# An antibody Fv against a *Caenorhabditis elegans* glutaredoxin domain-containing protein

The starting design is an antibody Fv with no settled position on its target, a glutaredoxin domain-containing protein from *C. elegans*. All structures and effects described here come from computation, not experiment.

Target: MGGVTSKVNVDVVQEQVKKDPVVMYTKTSCTFCNRAKDLFSDVRVAYKEVNLDTLKASQPDDYLGIVNGLVYTTRQTSVPQIFVCGRFIGGYTELDALRNSGHLFEAIAQCTGENSPKE

Starting design: VH: QVQLVQSGAEVKKPGASVKVSCKASGYTFTDYYINWVRQATGQGLEWMGGMNPKYGLTGYAQKFQGRVTMTTNTAISTAYMELSSLRSEDTAVYYCVRYEEKRGSGGVYTISDPWGQGTLVTVSS VL: QSVLTQPPSASGTPGQRVTISCSGSSSNIEIKTVSWYQQLPGTAPKLLIYSNNKRASGVPDRFSGSKSGTSASLAIGGLQSEDEADYYCAALVKNGKITKVFGGGTRLTVL

This is the structural model for those sequences.
Amino acid sequence: MGGVTSKVNVDVVQEQVKKDPVVMYTKTSCTFCNRAKDLFSDVRVAYKEVNLDTLKASQPDDYLGIVNGLVYTTRQTSVPQIFVCGRFIGGYTELDALRNSGHLFEAIAQCTGENSPKE
Amino acid sequence: QVQLVQSGAEVKKPGASVKVSCKASGYTFTDYYINWVRQATGQGLEWMGGMNPKYGLTGYAQKFQGRVTMTTNTAISTAYMELSSLRSEDTAVYYCVRYEEKRGSGGVYTISDPWGQGTLVTVSS
Amino acid sequence: QSVLTQPPSASGTPGQRVTISCSGSSSNIEIKTVSWYQQLPGTAPKLLIYSNNKRASGVPDRFSGSKSGTSASLAIGGLQSEDEADYYCAALVKNGKITKVFGGGTRLTVL
């Protein structure tokens, strides 16, 4: 009941992006989302995907509040929207820049606690 | 021996551009990142960005977005950093640095070794 | 002004142990993976410590690094005159956006 009455639900987004070291908001049939997924697969980094089309279909009463909360947080409407350790880094271009300069694993380690290896 | 050897000192006027070269030897150039760091006289170190020579892809520090371009010529194992619209506060020694990032049993490994000898760029009227 | 804070100077006499700290300039800046660099006068920086506490090749075991929660430390034991240099920490920090940052540096004088 409460989720239906909210037009902008920033708290839900903030809680969601903190649950996993990497959280990515996507849509179905999104070329740059697929490139981001390929990047994560290539470097063997786990991520939580939140597909907005699936969310709209499965949680129609919550959808608008969550999408508006996301756009309020990131100031962007395009996907993918990628969070590392609860902070928005941008889309595919920004993710790729972190990888290309050699800083992606360092960024993820900031919230995984100890610097545990992922092989 | 693994080495990075940089081009010589440059004197530039405000508004000009400078392109610093960094020639690598003693290792497989495309297996490691190259990062660039500068140091104004009597000041600390400032990270400018880096690149993956294998794919020619770059990641720049936000401060330098729009003014810096990093490129390579893999046939001669050489990296380049070009900084445009120079100002007096860009006077600094510019270093290239070989950079490695990987995950291992001890955690994330971030190794920045070796450094080039540095290139002094002086921007003055 | 760096978001990573180091004391601007430190000193010791030969044989002593000196510790140099590195911390975020505010409580919201956390350091996870830290490296340390030595810069002798007139030379390029040289990597001493990577991954918080691992010595780079050729670095004597009297150099050690540690990290505790929100800060990192470089310790130099058995201080020698050739250790007189500037020392920098570096880490990837969140200051709005994620970026690589060096500390402001510590000038170590060997008396």

Numbering runs sequentially along each chain, and binder residues are marked VH or VL. Each mutant is built on the template, the best design so far.

## The loops of VH and VL

What follows from aspartate in place of VH Gly56 and lysine in place of VH Leu57? Computed binding goes down. Neither design has a reliable pose, so contacts cannot say why.

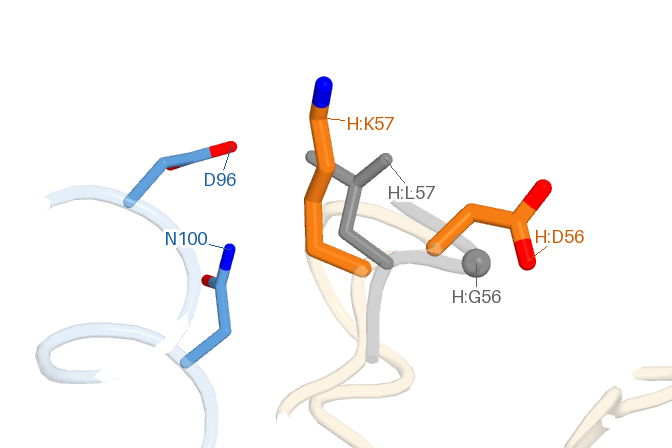
VH Asp56 and Lys57 with target Asp96 and Asn100, showing old side chains in gray, new ones in orange and the target in blue. In every panel, a dashed line is a polar contact in that particular model; some don't hold up in repeat predictions, and the text doesn't count them.

How does threonine in place of VH Gly107 fare with phenylalanine in place of VL Ile98? The mutant is less likely to bind, by the model. Both mutations add bulk, but their surroundings remain uncertain.

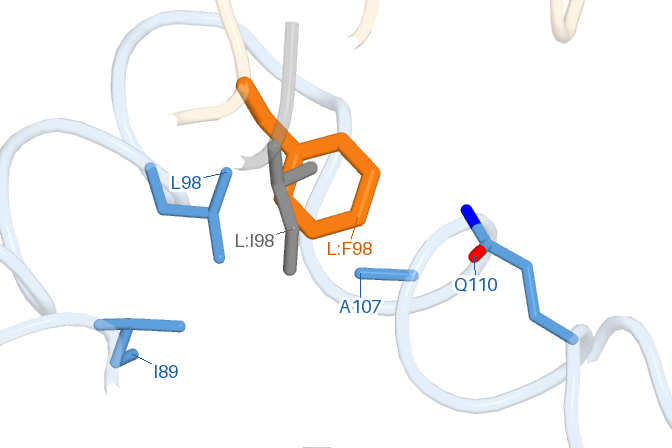
Phenylalanine at VL 98, with target Ile89, Leu98, Ala107 and Gln110.

What about arginine in place of VH Glu101 and glutamate in place of VH Arg103? Computed binding falls. Exchanging these CDR-H3 charges yields no dependable pose to interpret.

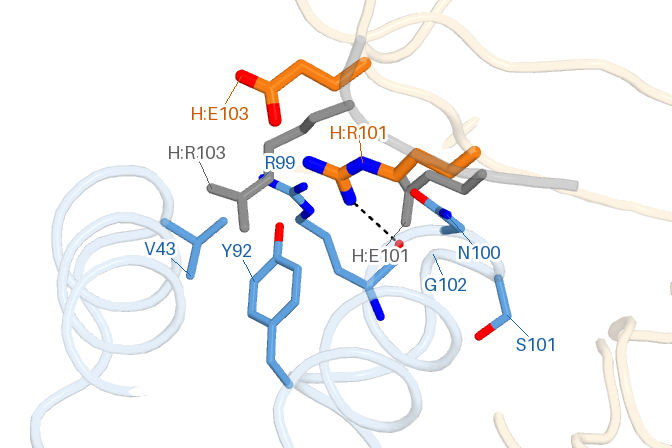
VH Arg101 and Glu103 with target Val43, Tyr92 and Arg99 to Gly102, the old binder overlaid on the new pose.

And lysine in place of VH Glu101, with glutamine in place of VL Lys100? Computed binding goes down, again without trustworthy contacts to explain it. The starting design remains the template.

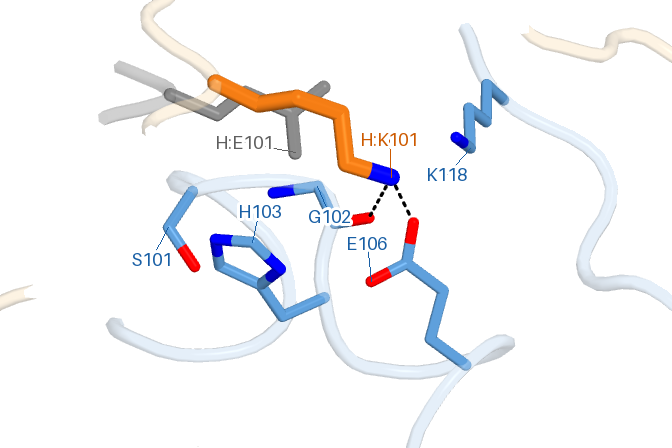
Lysine at VH 101 with target Ser101 to His103, Glu106 and Lys118, the old binder overlaid.

What comes of phenylalanine in place of VL Lys32 and alanine in place of VL Thr33? Computed binding rises sharply, and this mutant becomes the template. A defined pose emerges, with VL Phe32 resting on target Ala107 and VL Ala33 grazing target Glu106 and Gln110. A nonpolar ring plausibly suits the target's alanine better than a charged lysine, though neither mutation is tested alone.

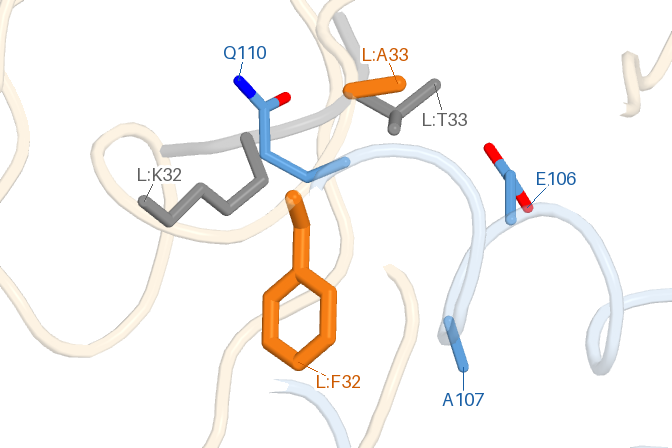
VL Phe32 and Ala33 with target Glu106, Ala107 and Gln110, the old binder overlaid.

## Around target Asn100

What happens with aspartate in place of VH Asn35 and arginine in place of VH Asn52? The mutant is far less likely to bind, by the model, and its pose becomes uncertain. In the template, VH Asn35 hydrogen-bonds to the backbone of target Ser101, while VH Asn52 pairs backbone to backbone with target Asn100. These close polar contacts may tolerate added charge or bulk poorly.

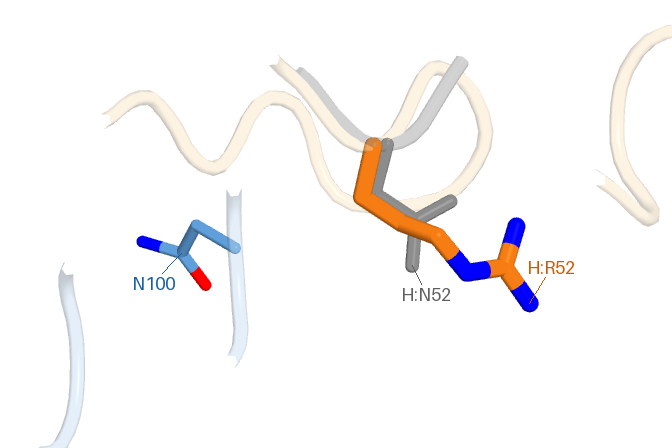
Arginine at VH 52 with target Asn100, overlaid on the template's pose.

On this template, what do aspartate in place of VH Gly56 and lysine in place of VH Leu57 do? Computed binding goes up, and both are carried forward. VH Lys57 keeps leucine's contact with target Asn100 and adds a salt bridge to target Asp96, while VH 56 has no lasting contact either way. Elsewhere, VH Asn52 gains a hydrogen bond to target Asn100 as VH Thr58 loses its own. The same pair hurt the starting design, so the salt bridge probably helps only once the Fv is seated.

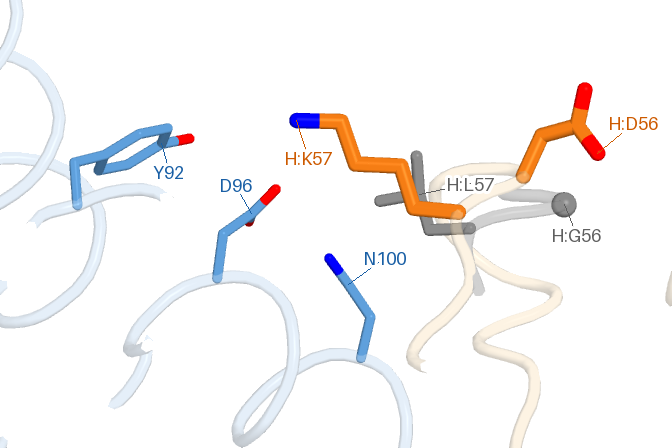
VH Asp56 and Lys57 with target Tyr92, Asp96 and Asn100.

## Around target His103 and Gly113

How does methionine in place of VH Tyr99 fare with leucine in place of VL Ile31? Computed binding drops. The tyrosine lies against target His103, whereas methionine only brushes target Ser101 to His103. Either side chain at VL 31 meets target Arg87, making lost ring packing the likelier cause, although other contacts also shift.

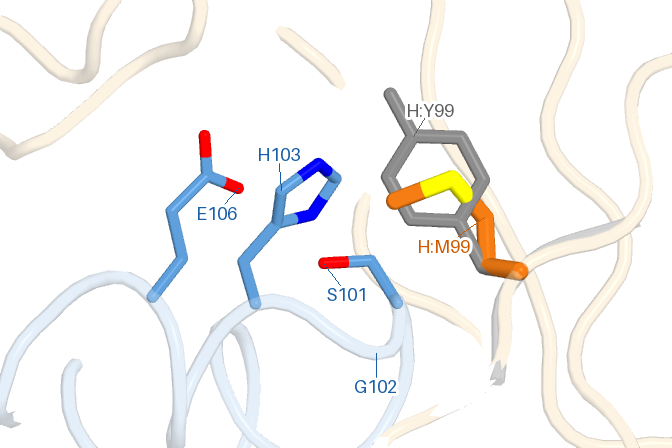
Methionine at VH 99, with target Ser101, Gly102, His103 and Glu106.

What of methionine in place of VH Gly106 and serine in place of VL Leu92? Computed binding falls steeply, and no clear pose remains. VL Leu92 nestles against target His103, Glu106 and Ala107, a space serine may be too small to fill. Methionine could also crowd the spot where VH Gly106 skims target Gly113 and Glu114.

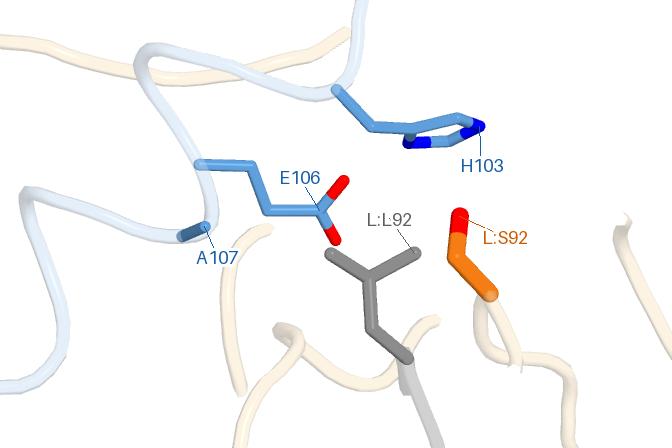
Serine at VL 92, with target His103, Glu106 and Ala107.

What results from arginine in place of VH Gly59 and aspartate in place of VH Tyr99? By the model, binding is much less likely, and the Fv cannot be placed reliably. Aspartate removes the ring against target His103, while arginine adds bulk where glycine lightly touches target Ala97 and Ser101. Either could be responsible.

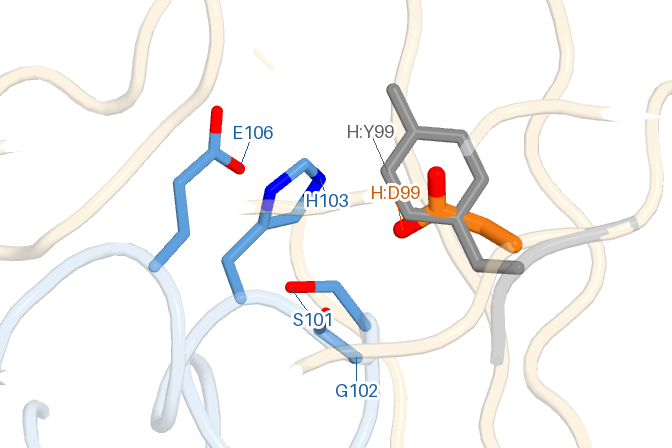
Aspartate at VH 99 with target Ser101 to His103 and Glu106, overlaid on the template's pose.

And phenylalanine in place of VH Tyr33, with arginine in place of VH Gly107? Computed binding is about unchanged, so the template stays. Either ring covers target Asn100 to Gly102, suggesting that the hydroxyl matters little. VH Arg107 leans on target Gly113, which glycine only grazes, without evident benefit.

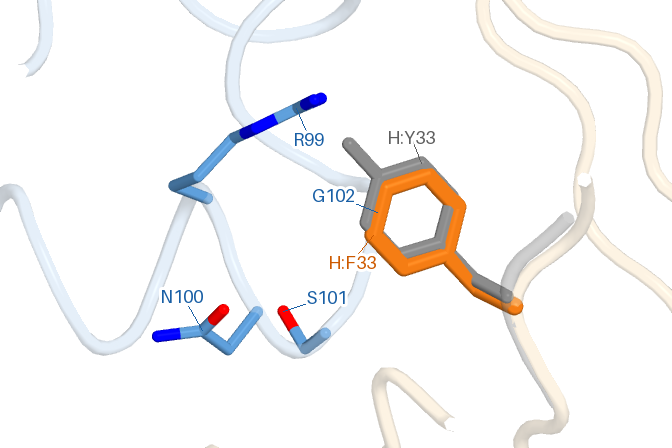
Phenylalanine at VH 33, with target Arg99, Asn100, Ser101 and Gly102.

## Beside target Arg99 and Gln110

What do methionine in place of VH Tyr55 and threonine in place of VL Ala33 bring? The mutant is more likely to bind, by the model, and becomes the template. VH Met55 gives up tyrosine's hydrogen bond to target Asp42 but still lies against target Arg99. The restored VL Thr33 sits against target Ala109 and Gln110, where alanine makes only glancing contact with the helix. That fuller packing may explain the gain, but the mutations' effects cannot be separated.

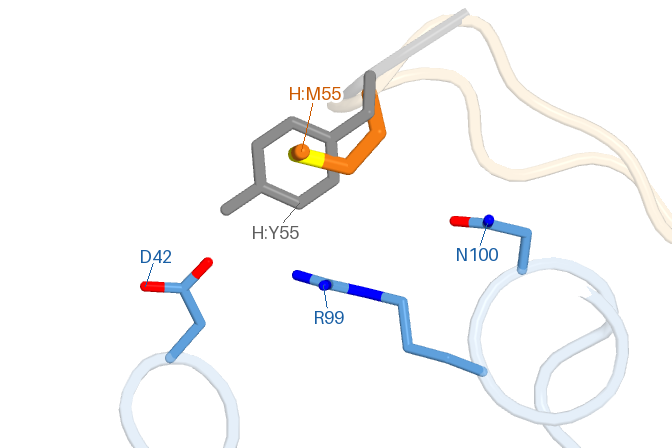
Methionine at VH 55, with target Asp42, Arg99 and Asn100.

## CDR-L3 and the helix at target Glu106

What happens with glycine in place of VL Ser26 and phenylalanine in place of VL Leu92? Computed binding goes far down. VL 26 loses a faint contact with target Arg87. VL Phe92 still meets target Glu106 and Ala107 but trades target His103 for Leu98. VH contacts with target Arg99 and Asn100 are also lost, suggesting that the ring shifts the Fv.

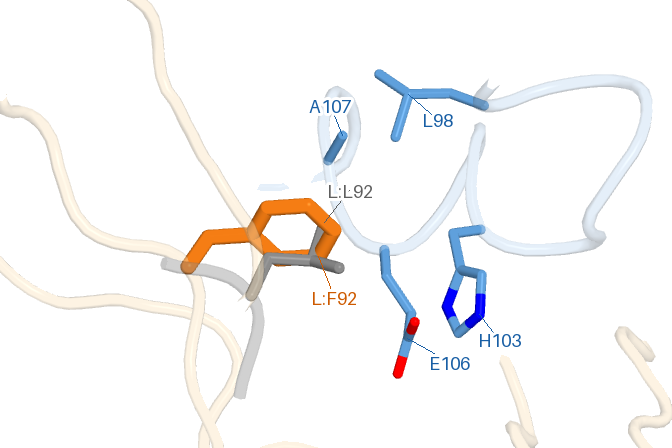
Phenylalanine at VL 92, with target Leu98, His103, Glu106 and Ala107.

What if phenylalanine in place of VL Leu92 comes with asparagine in place of VH Tyr99? Computed binding drops heavily, leaving no settled pose. Both original side chains press on target His103, so the mutant probably disturbs that contact from both chains.

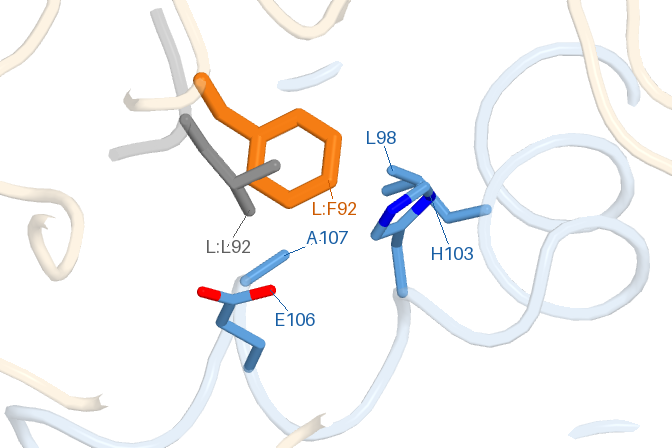
Target Leu98, His103, Glu106 and Ala107, with phenylalanine at VL 92.

How does histidine in place of both VH Asn35 and VL Leu92 fare? Binding is far less likely, by the model, and the pose is unresolved. The template's VH Asn35 hydrogen-bonds to target His103 and the backbone of target Ser101. Rigid polar rings may reproduce neither that geometry nor leucine's packing.

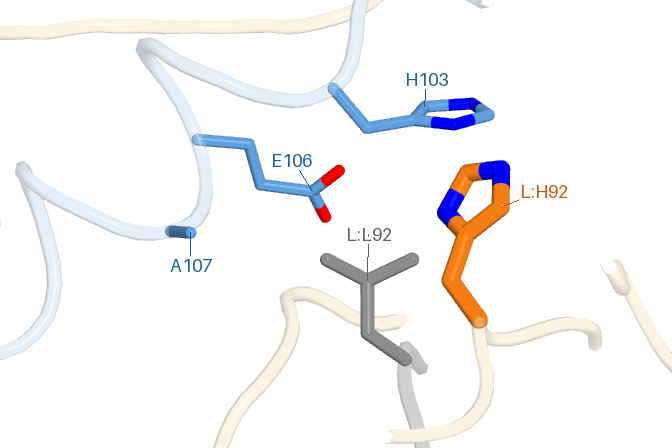
Histidine at VL 92, with target His103, Glu106 and Ala107.

What about valine in place of VH Thr110 and tyrosine in place of VL Leu92? Computed binding falls sharply. Valine touches target Glu106 but lacks threonine's hydrogen bond to its backbone. VL Tyr92 gains hydrogen bonds to target His103 and Glu106 yet leaves target Ala107, and packing elsewhere on target Arg99 and Ile108 disappears. The new bonds apparently cannot repay these losses.

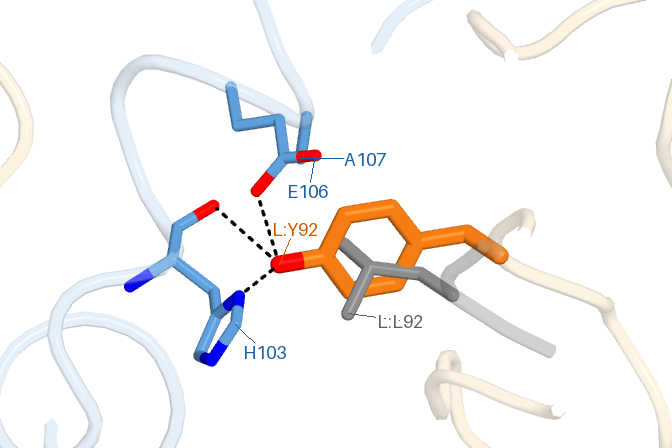
Tyrosine at VL 92, with target His103, Glu106 and Ala107.

## The whole interface

The best design carries VH Met55, Asp56 and Lys57 together with VL Phe32. By the model, it is far more likely to bind than the starting design.

Its sequence: VH: QVQLVQSGAEVKKPGASVKVSCKASGYTFTDYYINWVRQATGQGLEWMGGMNPKMDKTGYAQKFQGRVTMTTNTAISTAYMELSSLRSEDTAVYYCVRYEEKRGSGGVYTISDPWGQGTLVTVSS VL: QSVLTQPPSASGTPGQRVTISCSGSSSNIEIFTVSWYQQLPGTAPKLLIYSNNKRASGVPDRFSGSKSGTSASLAIGGLQSEDEADYYCAALVKNGKITKVFGGGTRLTVL

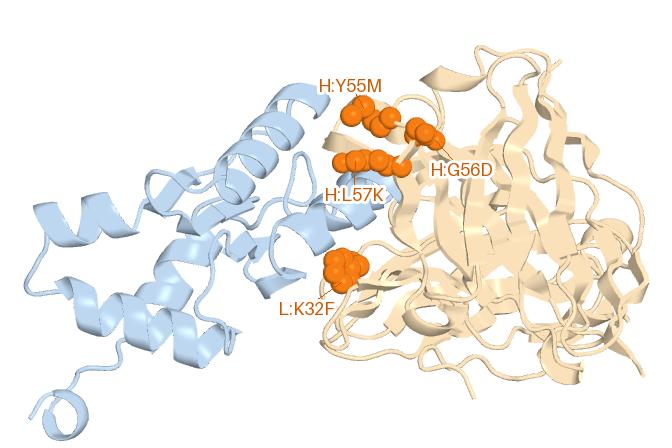
The final complex, with the target pale blue, the binder pale orange and side chains that differ from the start as orange spheres.

The predictions favor a binder that covers the target from Asp96 to Gln110 and surrounds target His103 with an aromatic ring at VH 99, a small neutral hydrogen-bonding side chain at VH 35 and leucine at VL 92. Around that center, they favor phenylalanine at VL 32 against target Ala107, lysine at VH 57 toward target Asp96, and a ring at VH 33 over target Asn100 to Gly102. VH Met55 and VL Thr33 add packing, and VH Thr110 supplies a hydrogen bond to the target's backbone.

They disfavor rings or serine at VL 92, losing the ring at VH 99, and added charge or bulk at VH 35. Because the mutations all come in pairs, each of these single-position preferences remains an inference.